# Changing a nanobody against cob(I)alamin adenosyltransferase

The nanobody covers a patch of cob(I)alamin adenosyltransferase where strands meet a helix and nearby loops, with leucine and phenylalanine side chains lying among polar and charged ones. Every structure described here, and every gain, loss or neutral effect, is a computational estimate rather than a measurement.

Target sequence: MVHIYYGNGKGKTTAATGLALRAASRGYQVLFVQFLKDGTSGEIACLRKMDGVDVLTQKGSYPFFSSMTEEQKEAAAKEYSDLADKGLLFLKEEGKAKRLLVLDEVLHAIRYHLLPEERLLELLSYSNETREIVLTGYNPSERILSAADYITEMQKVRHPYDVGITSREGIEW

Starting nanobody: QVQLQESGGGLVQPGGSLRLSCAASGTTSDIFLMGWYRQAPGKERELVASILGKGNTNYAESVEGRFTISRDNVKNTLYLQMNSLKPEDTAMYYCRDLYYDSWGQGTQVTVSS

Structure prediction before any mutation:
């Protein structure tokens, strides 16, 4: 089945990480893929240590999208295409184990045109009762929403950033 | 591109053991999903086992419980430990990188009295 955690509120990656933990505890093979992040957050270190969990992150370090050069955008797009290809191989390979693919921040990568939407829709077409796919990010298209079985929007009601408190270790990263 | 070289094949009696090795070279920093395949005479090439990362493994039913796939990421080497070998395991065994779709040259395993 396909799961979406989207919106402008906190908790999207945290929810996807919690589902990965739950699935791994029940013998799922888990592949956790992060877009737009360099893999330095605390949950990534923990996920890499978990039996039955593998993590893929970008290798390049890029600024915020609005500050990327065209060369950086091209490099990011190439890395994200490679991440999507690996996700597809993970879904297509035969086997007994149930699989969970997490595509963290993939909806942002699509919004920024760093991954074509058609690539994500291809991945979603391989979902079934033994192939779970989780998407996080912001502003999914109607085509992506129509492909989902679980849809959760996380709306910001209040956030410390609005009063000048920036990201904090262990909470946002 | 990944270059793959198999070794460790040979002749063994039924019930015996062999350990196959596949040395990877070239662009090895992105080795992701690798597998062992085999082709018996007159048959199509079939998946024996695959491994993603450090521990997500998959086995053909015919070898499950008898064969163990593993990898050493420091040496960039893929292994297949084959125990309780049967005559039907006789085949040419190939190492594959599934992302780059690269194949080794193969190593012969023959199980006979």
């Amino acid at each position: 089945m396909v799961h979406i955690y989207y919106g402008n509120g906190k908790g999207k990656t945290t929810a996807a990480t919690g589902l990965a933990l739950r699935a791994a505890s029940r013998g799922y093979q888990v592949l956790f893929v992060q877009f737009l992040k360099d893999g330095t957050s605390g949950e990534i270190a923990c996920l890499r240590k978990m039996d039955g969990v593998d993590v893929l992150t970008q290798k390049g370090s890029y600024p915020f999208f609005s500050s990327m050069t065209e060369e950086q955008k091209e490099a990011a797009a190439k890395e994200y295409s490679d991440l999507a290809d690996k996700g597809l191989l993970f879904l297509k390979e035969e086997g007994k184990a149930k699989r969970l693919l997490v595509l963290d921040e993939v909806l942002h990568a699509i919004r920024y045109h760093l991954l074509p939407e058609e690539r994500l829709l291809e991945l979603l077409s391989y979902s079934n009762e033994t192939r779970e796919i989780v998407l996080t990010g912001y502003n999914p298209s109607e085509r992506i929403l129509s492909a989902a079985d679980y849809i959760t929007e996380m709306q910001k009601v209040r956030h410390p950033y609005d009063v000048g408190i920036t990201s904090r270790e262990g909470i946002e990263w | 591109q990944v270059q793959l070289q198999e070794s460790g094949g040979g002749l063994v009696q039924p019930g015996g053991s062999l350990r196959l090795s596949c040395a990877a070279s070239g662009t090895t920093s992105d080795i992701f999903l690798m597998g062992w395949y085999r082709q018996a005479p007159g048959k199509e090439r079939e998946l024996v086992a695959s491994i993603l990362g450090k521990g997500n493994t998959n086995y053909a039913e015919s070898v499950e419980g008898r064969f163990t796939i593993s990898r050493d990421n420091v040496k960039n080497t893929l292994y297949l430990q084959m125990n309780s070998l049967k005559p039907e395991d006789t085949a040419m065994y190939y190492c594959r990188d599934l992302y780059y779709d690269s194949w080794g040259q193969g190593t012969q395993v023959t199980v006979s009295s």

Numbering is sequential along each chain, with no antibody scheme. Of the nanobody's binding loops, CDR1 starts against target Leu31, Leu56 and Lys59, CDR2 meets target Gln29, Asp54 and Phe90, and CDR3 lies along target Asp82 to Leu89. Each candidate is made from, and compared with, the working design, the best one so far.

## Candidate 1: D30R and Y99G

Binder Asp30 forms a salt bridge with target Lys59. Binder Tyr99 hydrogen-bonds to target Asp82 and also rests against Asp85, Lys86 and Leu89. This candidate's affinity is estimated to be lower than that of the working design.

It cannot be placed reliably on the target. Reversing a charge beside a lysine and deleting an aromatic side chain could each be responsible.

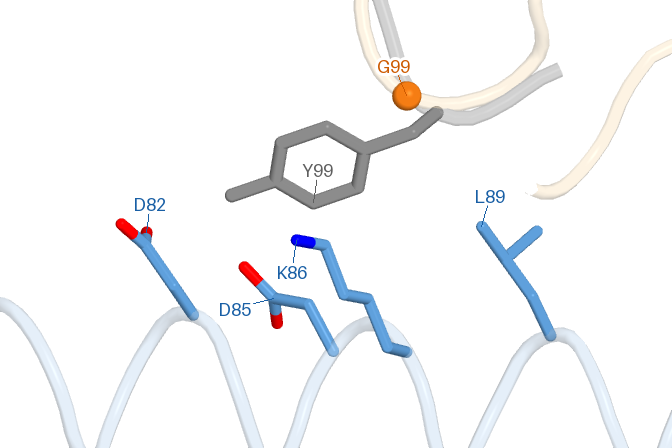
Y99G laid onto the earlier design's pose, with the old side chain gray, the new residue orange, and target Asp82, Asp85, Lys86 and Leu89 blue. Each close-up shows one of several predicted models, with close polar atoms joined by dashes; the discussion ignores those that don't recur across predictions.

## Candidate 2: N56K and L98K

Binder Asn56 lies against target Gln29 and hydrogen-bonds to Asp54, while binder Leu98 only grazes target Leu89 and Glu93. Together, the changes are predicted to impair binding.

No dependable binding geometry emerges, so contacts cannot explain the loss. Nearby acidic residues are apparently not enough to favor this pair of lysines.

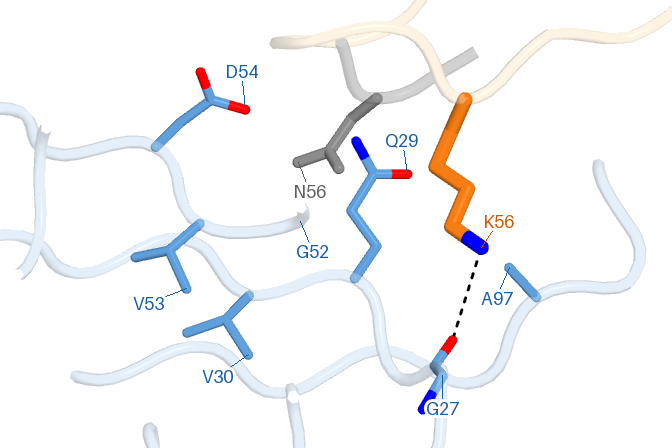
N56K with target Gln29, Gly52, Asp54 and their neighbors.

## Candidate 3: F32W and L98S

Binder Phe32 sits on target Leu31, Leu56 and Lys86, and binder Leu98 is at the fringe of target Leu89 and Glu93. The candidate is expected to bind about as well as the working design.

Trp32 keeps the same partners, and Ser98 remains marginal. Binder Leu47 reaches target Glu94, but binder Lys54 loses its backbone hydrogen bond to target Asp54. The larger ring seems tolerated without evident benefit, and the starting sequence stays.

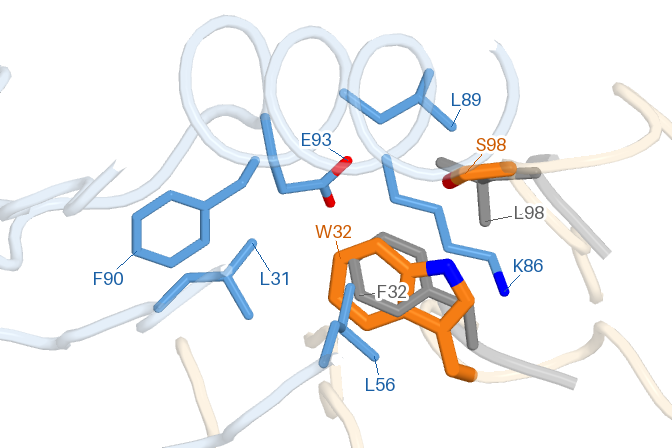
F32W and L98S with target Leu31, Leu56, Lys86, Leu89 and Glu93.

## Candidate 4: L52F and L98Y

Binder Leu52 touches target Asp54 and Phe90, while binder Leu98 hardly reaches target Leu89 and Glu93. Estimated affinity is higher than that of the working design, and both changes carry forward.

Phe52 retains only Phe90. Tyr98 lies against Leu89 and Glu93 and hydrogen-bonds to the glutamate. Binder Tyr37 and Leu47 engage target Glu94, although the salt bridge to target Lys59 is lost. Tyrosine's ring and hydroxyl plausibly suit this mixed nonpolar and acidic spot, but neither change is isolated.

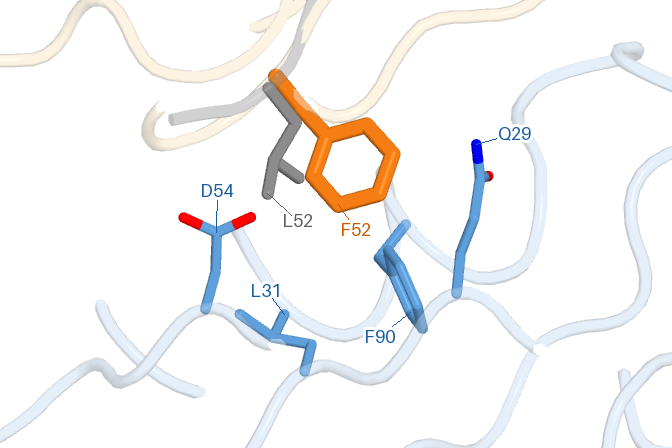
L52F with target Gln29, Leu31, Asp54 and Phe90.

## Candidate 5: F52M and N56R

Binder Phe52 rests on target Phe90, and binder Asn56 now touches target Gly52 while hydrogen-bonding to Asp54. In this binder, the pair is predicted to weaken binding.

Met52 keeps Phe90. Arg56 hydrogen-bonds to target Gln29 and forms a salt bridge with Glu93, but approaches the positive charge of target Arg99. Binder Tyr98 also loses its packing against Glu93. These costs may outweigh the new bonds.

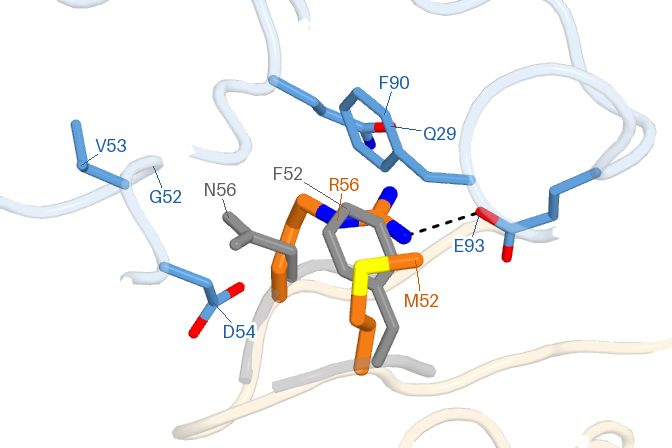
N56R and F52M with target Gln29, Asp54, Phe90 and Glu93.

## Candidate 6: N56H

Binder Asn56, next to target Gly52 and hydrogen-bonded to Asp54, changes alone. The candidate is expected to bind less avidly than the working design.

His56 preserves both contacts and adds target Gln29, yet binder Tyr98 again loses its packing against target Glu93. The local contacts do not explain the decline, though the ring may nudge the binder enough to loosen CDR3.

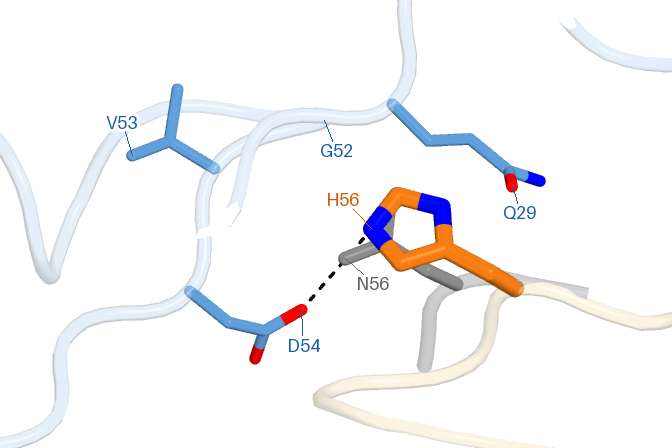
N56H with target Gln29, Gly52, Val53 and Asp54.

## Candidate 7: N56R

Arginine replaces the same binder asparagine beside target Gly52 and Asp54, this time with binder Phe52 retained. Affinity is estimated to be far lower than that of the working design.

The model finds no convincing placement. Together with the histidine result, this suggests that position 56 prefers a compact side chain. The loss exceeds that of candidate 5, hinting that methionine at 52 softens the damage there.

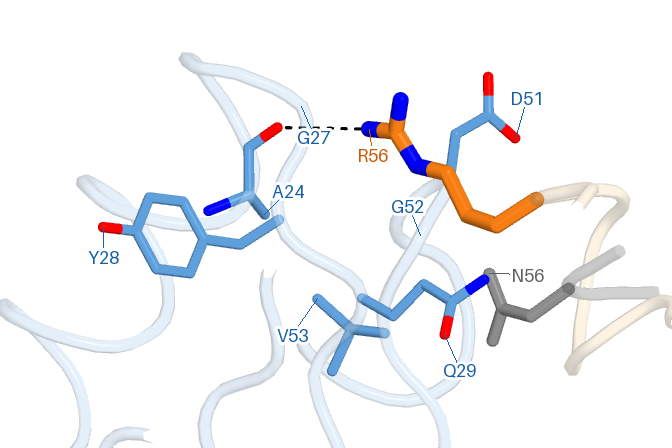
N56R with target Ala24, Gly27, Tyr28, Gln29 and Gly52.

## Candidate 8: D30W and G53N

Binder Asp30 now lies near the like charge of target Asp82, and binder Gly53 just brushes target Asp54. The changes are predicted to impair binding severely.

The bound arrangement is uncertain. Any relief of charge repulsion may be overwhelmed by added bulk, but the two positions cannot be separated.

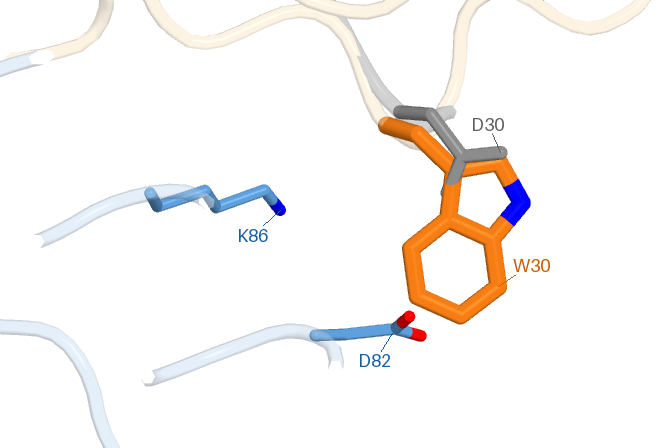
D30W laid onto the earlier design's pose, with target Asp82 and Lys86.

## Candidate 9: N58H

Binder Asn58 hydrogen-bonds to target Gln29 and sits against Gly95. The N58H candidate is expected to bind far less avidly than the working design.

There is no trustworthy complex to inspect. A rigid imidazole ring may be unable to reproduce the smaller amide's fit against this target loop.

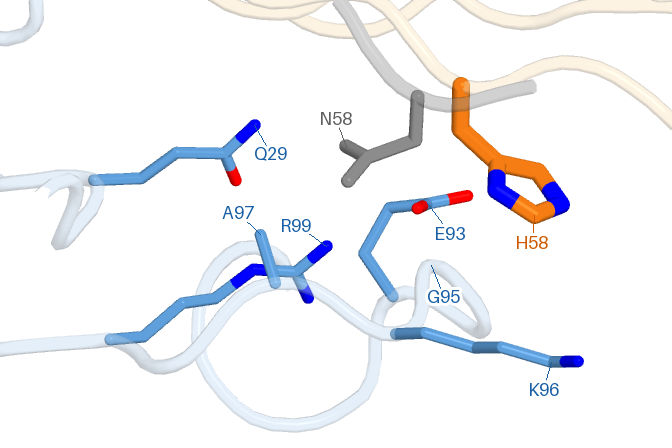
N58H with target Gln29, Gly95, Lys96 and Ala97.

## Candidate 10: T28I and F52M

Binder Thr28 has no lasting contact with the target, while binder Phe52 leans on target Phe90. Estimated affinity is far higher than that of the working design, and both changes carry forward.

The binder shifts, setting Met52 against target Gln29 and Asp54. Binder Gly53 gains a backbone hydrogen bond to Asp54, binder Asp30 regains its bridge to target Lys59, and binder Leu47 meets target Glu93. Binder Leu33 lets go of Glu93, and binder Tyr37 of target Glu94. Flexible methionine may let CDR2 settle against the target's strands. Ile28 still makes no stable contact, but an indirect contribution remains possible.

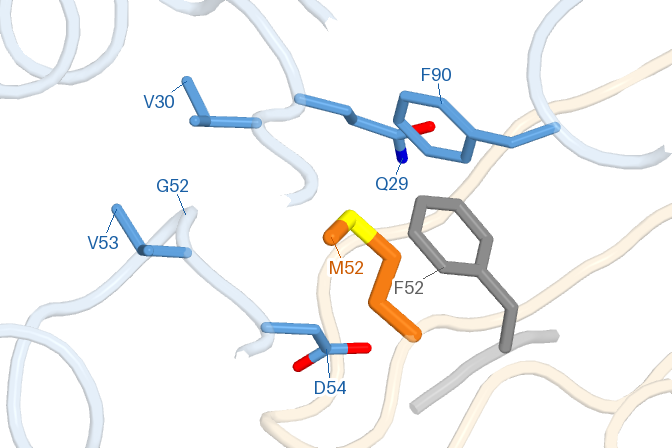
F52M with target Gln29, Val30, Gly52, Val53, Asp54 and Phe90.

## Candidate 11: D30E and Y99W

Binder Asp30 pairs with target Lys59. Binder Tyr99 now lies on target Leu56 and Lys86, with a backbone hydrogen bond to the latter. The changes have essentially no predicted effect on binding and are not kept.

Glu30 preserves the salt bridge, while Trp99 keeps the tyrosine's contacts and adds Lys59. Retaining an acid and an aromatic ring probably preserves what these positions supply.

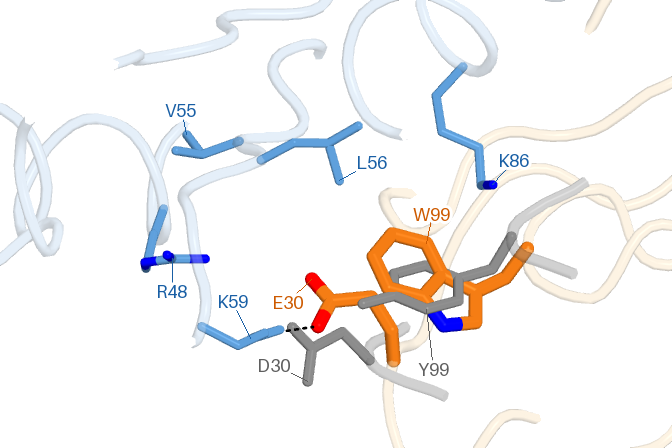
Y99W and D30E with target Arg48, Leu56, Lys59 and Lys86.

## Candidate 12: M52I and Y59D

Binder Met52 contacts target Gln29 and Asp54, and binder Tyr59 bonds backbone to backbone with target Lys96. The candidate is expected to bind much more weakly than the working design.

Ile52 instead meets target Phe90 and Glu93, and Asp59 makes no lasting contact. Backbone hydrogen bonds from binder Gly53 and Thr57 to target Asp54 and Gln29 disappear. Either the branched isoleucine or the new acid could be pulling CDR2 out of alignment.

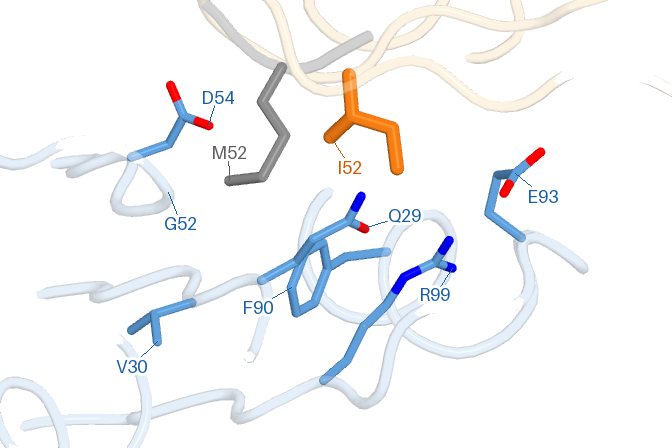
M52I with target Gln29, Asp54, Phe90 and Glu93.

## Candidate 13: Y98R

Binder Tyr98 covers target Leu89 and Glu93 and hydrogen-bonds to the latter. This candidate's affinity is estimated to fall far below that of the working design.

Arg98 forms a salt bridge with Glu93 but loses the ring's packing. The binder moves, and its Met52 leaves target Gln29 and Asp54 for Phe90. Charge pairing appears a poor substitute for a ring that may help seat the whole nanobody.

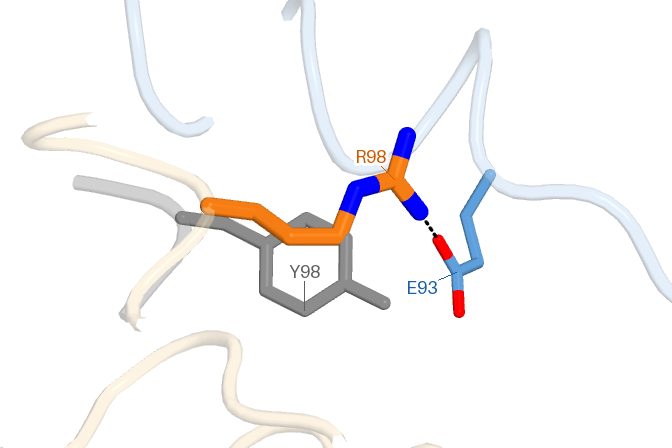
Y98R with target Glu93, the old binder laid onto the new pose.

## Candidate 14: N56W and D101G

Binder Asn56 touches target Gln29 and hydrogen-bonds to the backbone of Gly52, while binder Asp101 only skims target Leu89. Introduced together, the changes greatly impair predicted binding.

Trp56 spreads over target Gln29, Val30, Gly52 to Asp54, and Phe90, but the binder shifts and its Met52 again leaves Gln29 and Asp54. Tryptophan may be taking the methionine's place, although D101G could also contribute.

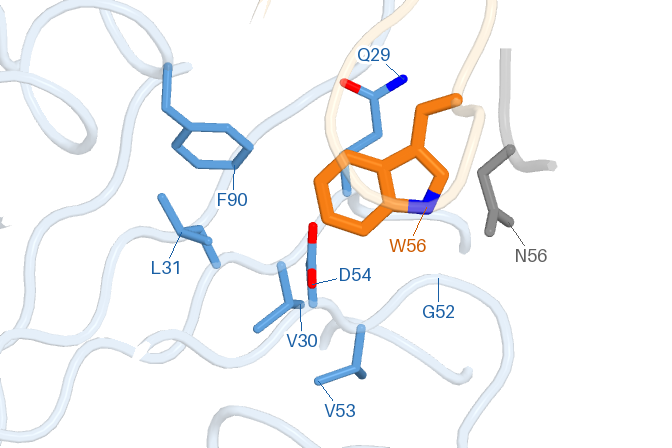
N56W with target Gln29, Val30, Gly52, Val53, Asp54 and Phe90.

## Candidate 15: G53S

Binder Gly53 hydrogen-bonds to target Asp54 through its backbone. The G53S candidate is expected to bind more avidly than the working design, and the change carries forward.

Ser53 keeps that bond and adds another from its hydroxyl. Binder Leu33 gains a backbone bond to Asp54 and contact with target Phe90, and binder Ser50 trades target Glu93 for Gln29. Fuller hydrogen bonding around the aspartate likely outweighs the contacts that binder Phe32 and Lys54 lose with target Lys86 and Arg48.

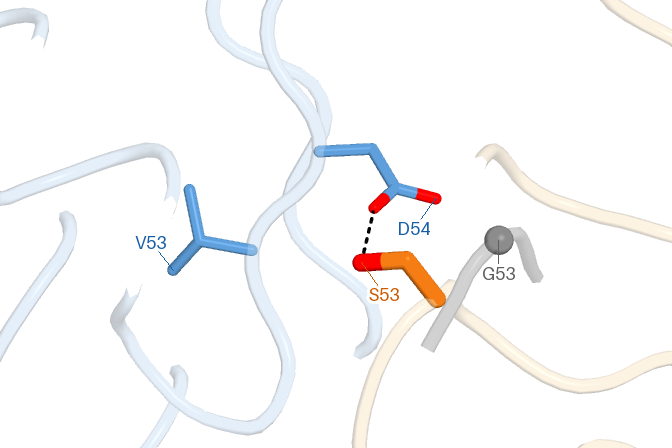
G53S with target Val53 and Asp54.

## Candidate 16: S53V and Y59A

Binder Ser53 holds target Asp54 by backbone and hydroxyl, and binder Tyr59 pairs its backbone with that of target Lys96. Estimated affinity is lower than that of the working design.

Both backbone bonds survive, but Val53 offers the carboxylate only a nonpolar side chain, and binder Leu33 loses its bond to Asp54. The missing serine hydroxyl is a plausible cause, though removing the ring at 59 may also matter.

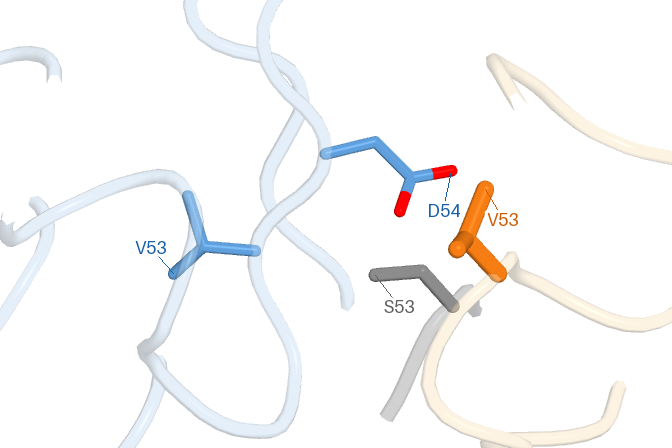
S53V with target Val53 and Asp54.

## Candidate 17: N58S and Y98L

Binder Asn58 now hydrogen-bonds to the backbone of target Glu94, Lys96 and Ala97 and touches Gly95 and Ala97. Binder Tyr98 engages target Leu89 and Glu93. The pair is predicted to impair binding and is not kept.

Ser58 loses Glu94 and Gly95, and Leu98 retains only Leu89. Both replacements seem too short to maintain the earlier contacts, and leucine has no hydroxyl, so either could account for the decline.

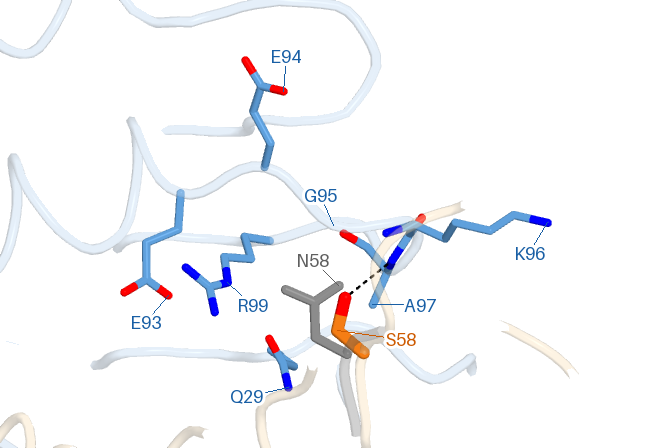
N58S with target Glu94, Gly95, Lys96 and Ala97.

## The final design and what the target wants

The best design overall is candidate 15, which carries T28I, L52M, G53S and L98Y relative to the start. It is predicted to bind far better than the starting nanobody, and its interface is modelled with confidence.

Final nanobody: QVQLQESGGGLVQPGGSLRLSCAASGTISDIFLMGWYRQAPGKERELVASIMSKGNTNYAESVEGRFTISRDNVKNTLYLQMNSLKPEDTAMYYCRDYYYDSWGQGTQVTVSS

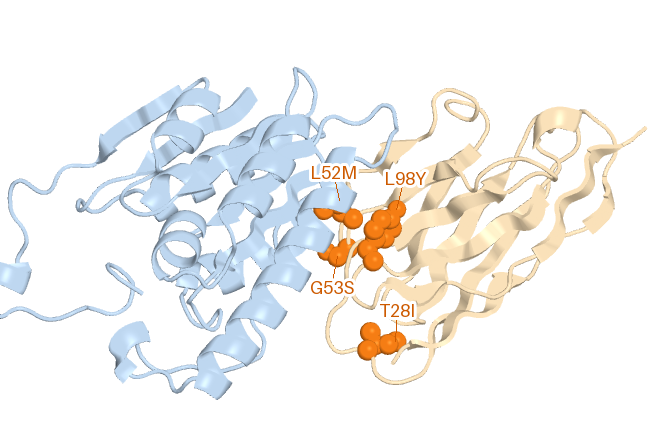
The whole final complex, with the target pale blue, the binder pale orange, and side chains that differ from the start as orange spheres.

The predictions favor a CDR2 fitted closely to target Gln29 and Asp54. At binder position 52, they favor flexible methionine, which arrives alongside T28I and finally lies along target Gln29, Val30 and Gly52 to Asp54. At binder 53, they favor a small hydroxyl that can bond to the aspartate. Asparagine fares best among the residues tried at binder 56 and 58, where compact amides hydrogen-bond to the target's backbone.

Outside CDR2, they favor tyrosine at binder 98, with its ring against target Leu89 and its hydroxyl bonded to Glu93. Aromatic residues at binder 32 and 99 cover the surface around target Leu56, and tryptophan appears tolerated at both. Either acid seems to suit binder 30, which pairs with target Lys59 in several models and with Arg48 in the final one.

The predictions disfavor larger side chains at binder 56 and 58, and arginine at 56 or 98 even when it forms a salt bridge. Paired changes also cast doubt on isoleucine at 52 and on valine or asparagine at 53. On this surface, extra contacts at one position appear to be of little use if they unseat CDR2 or the binder's Tyr98.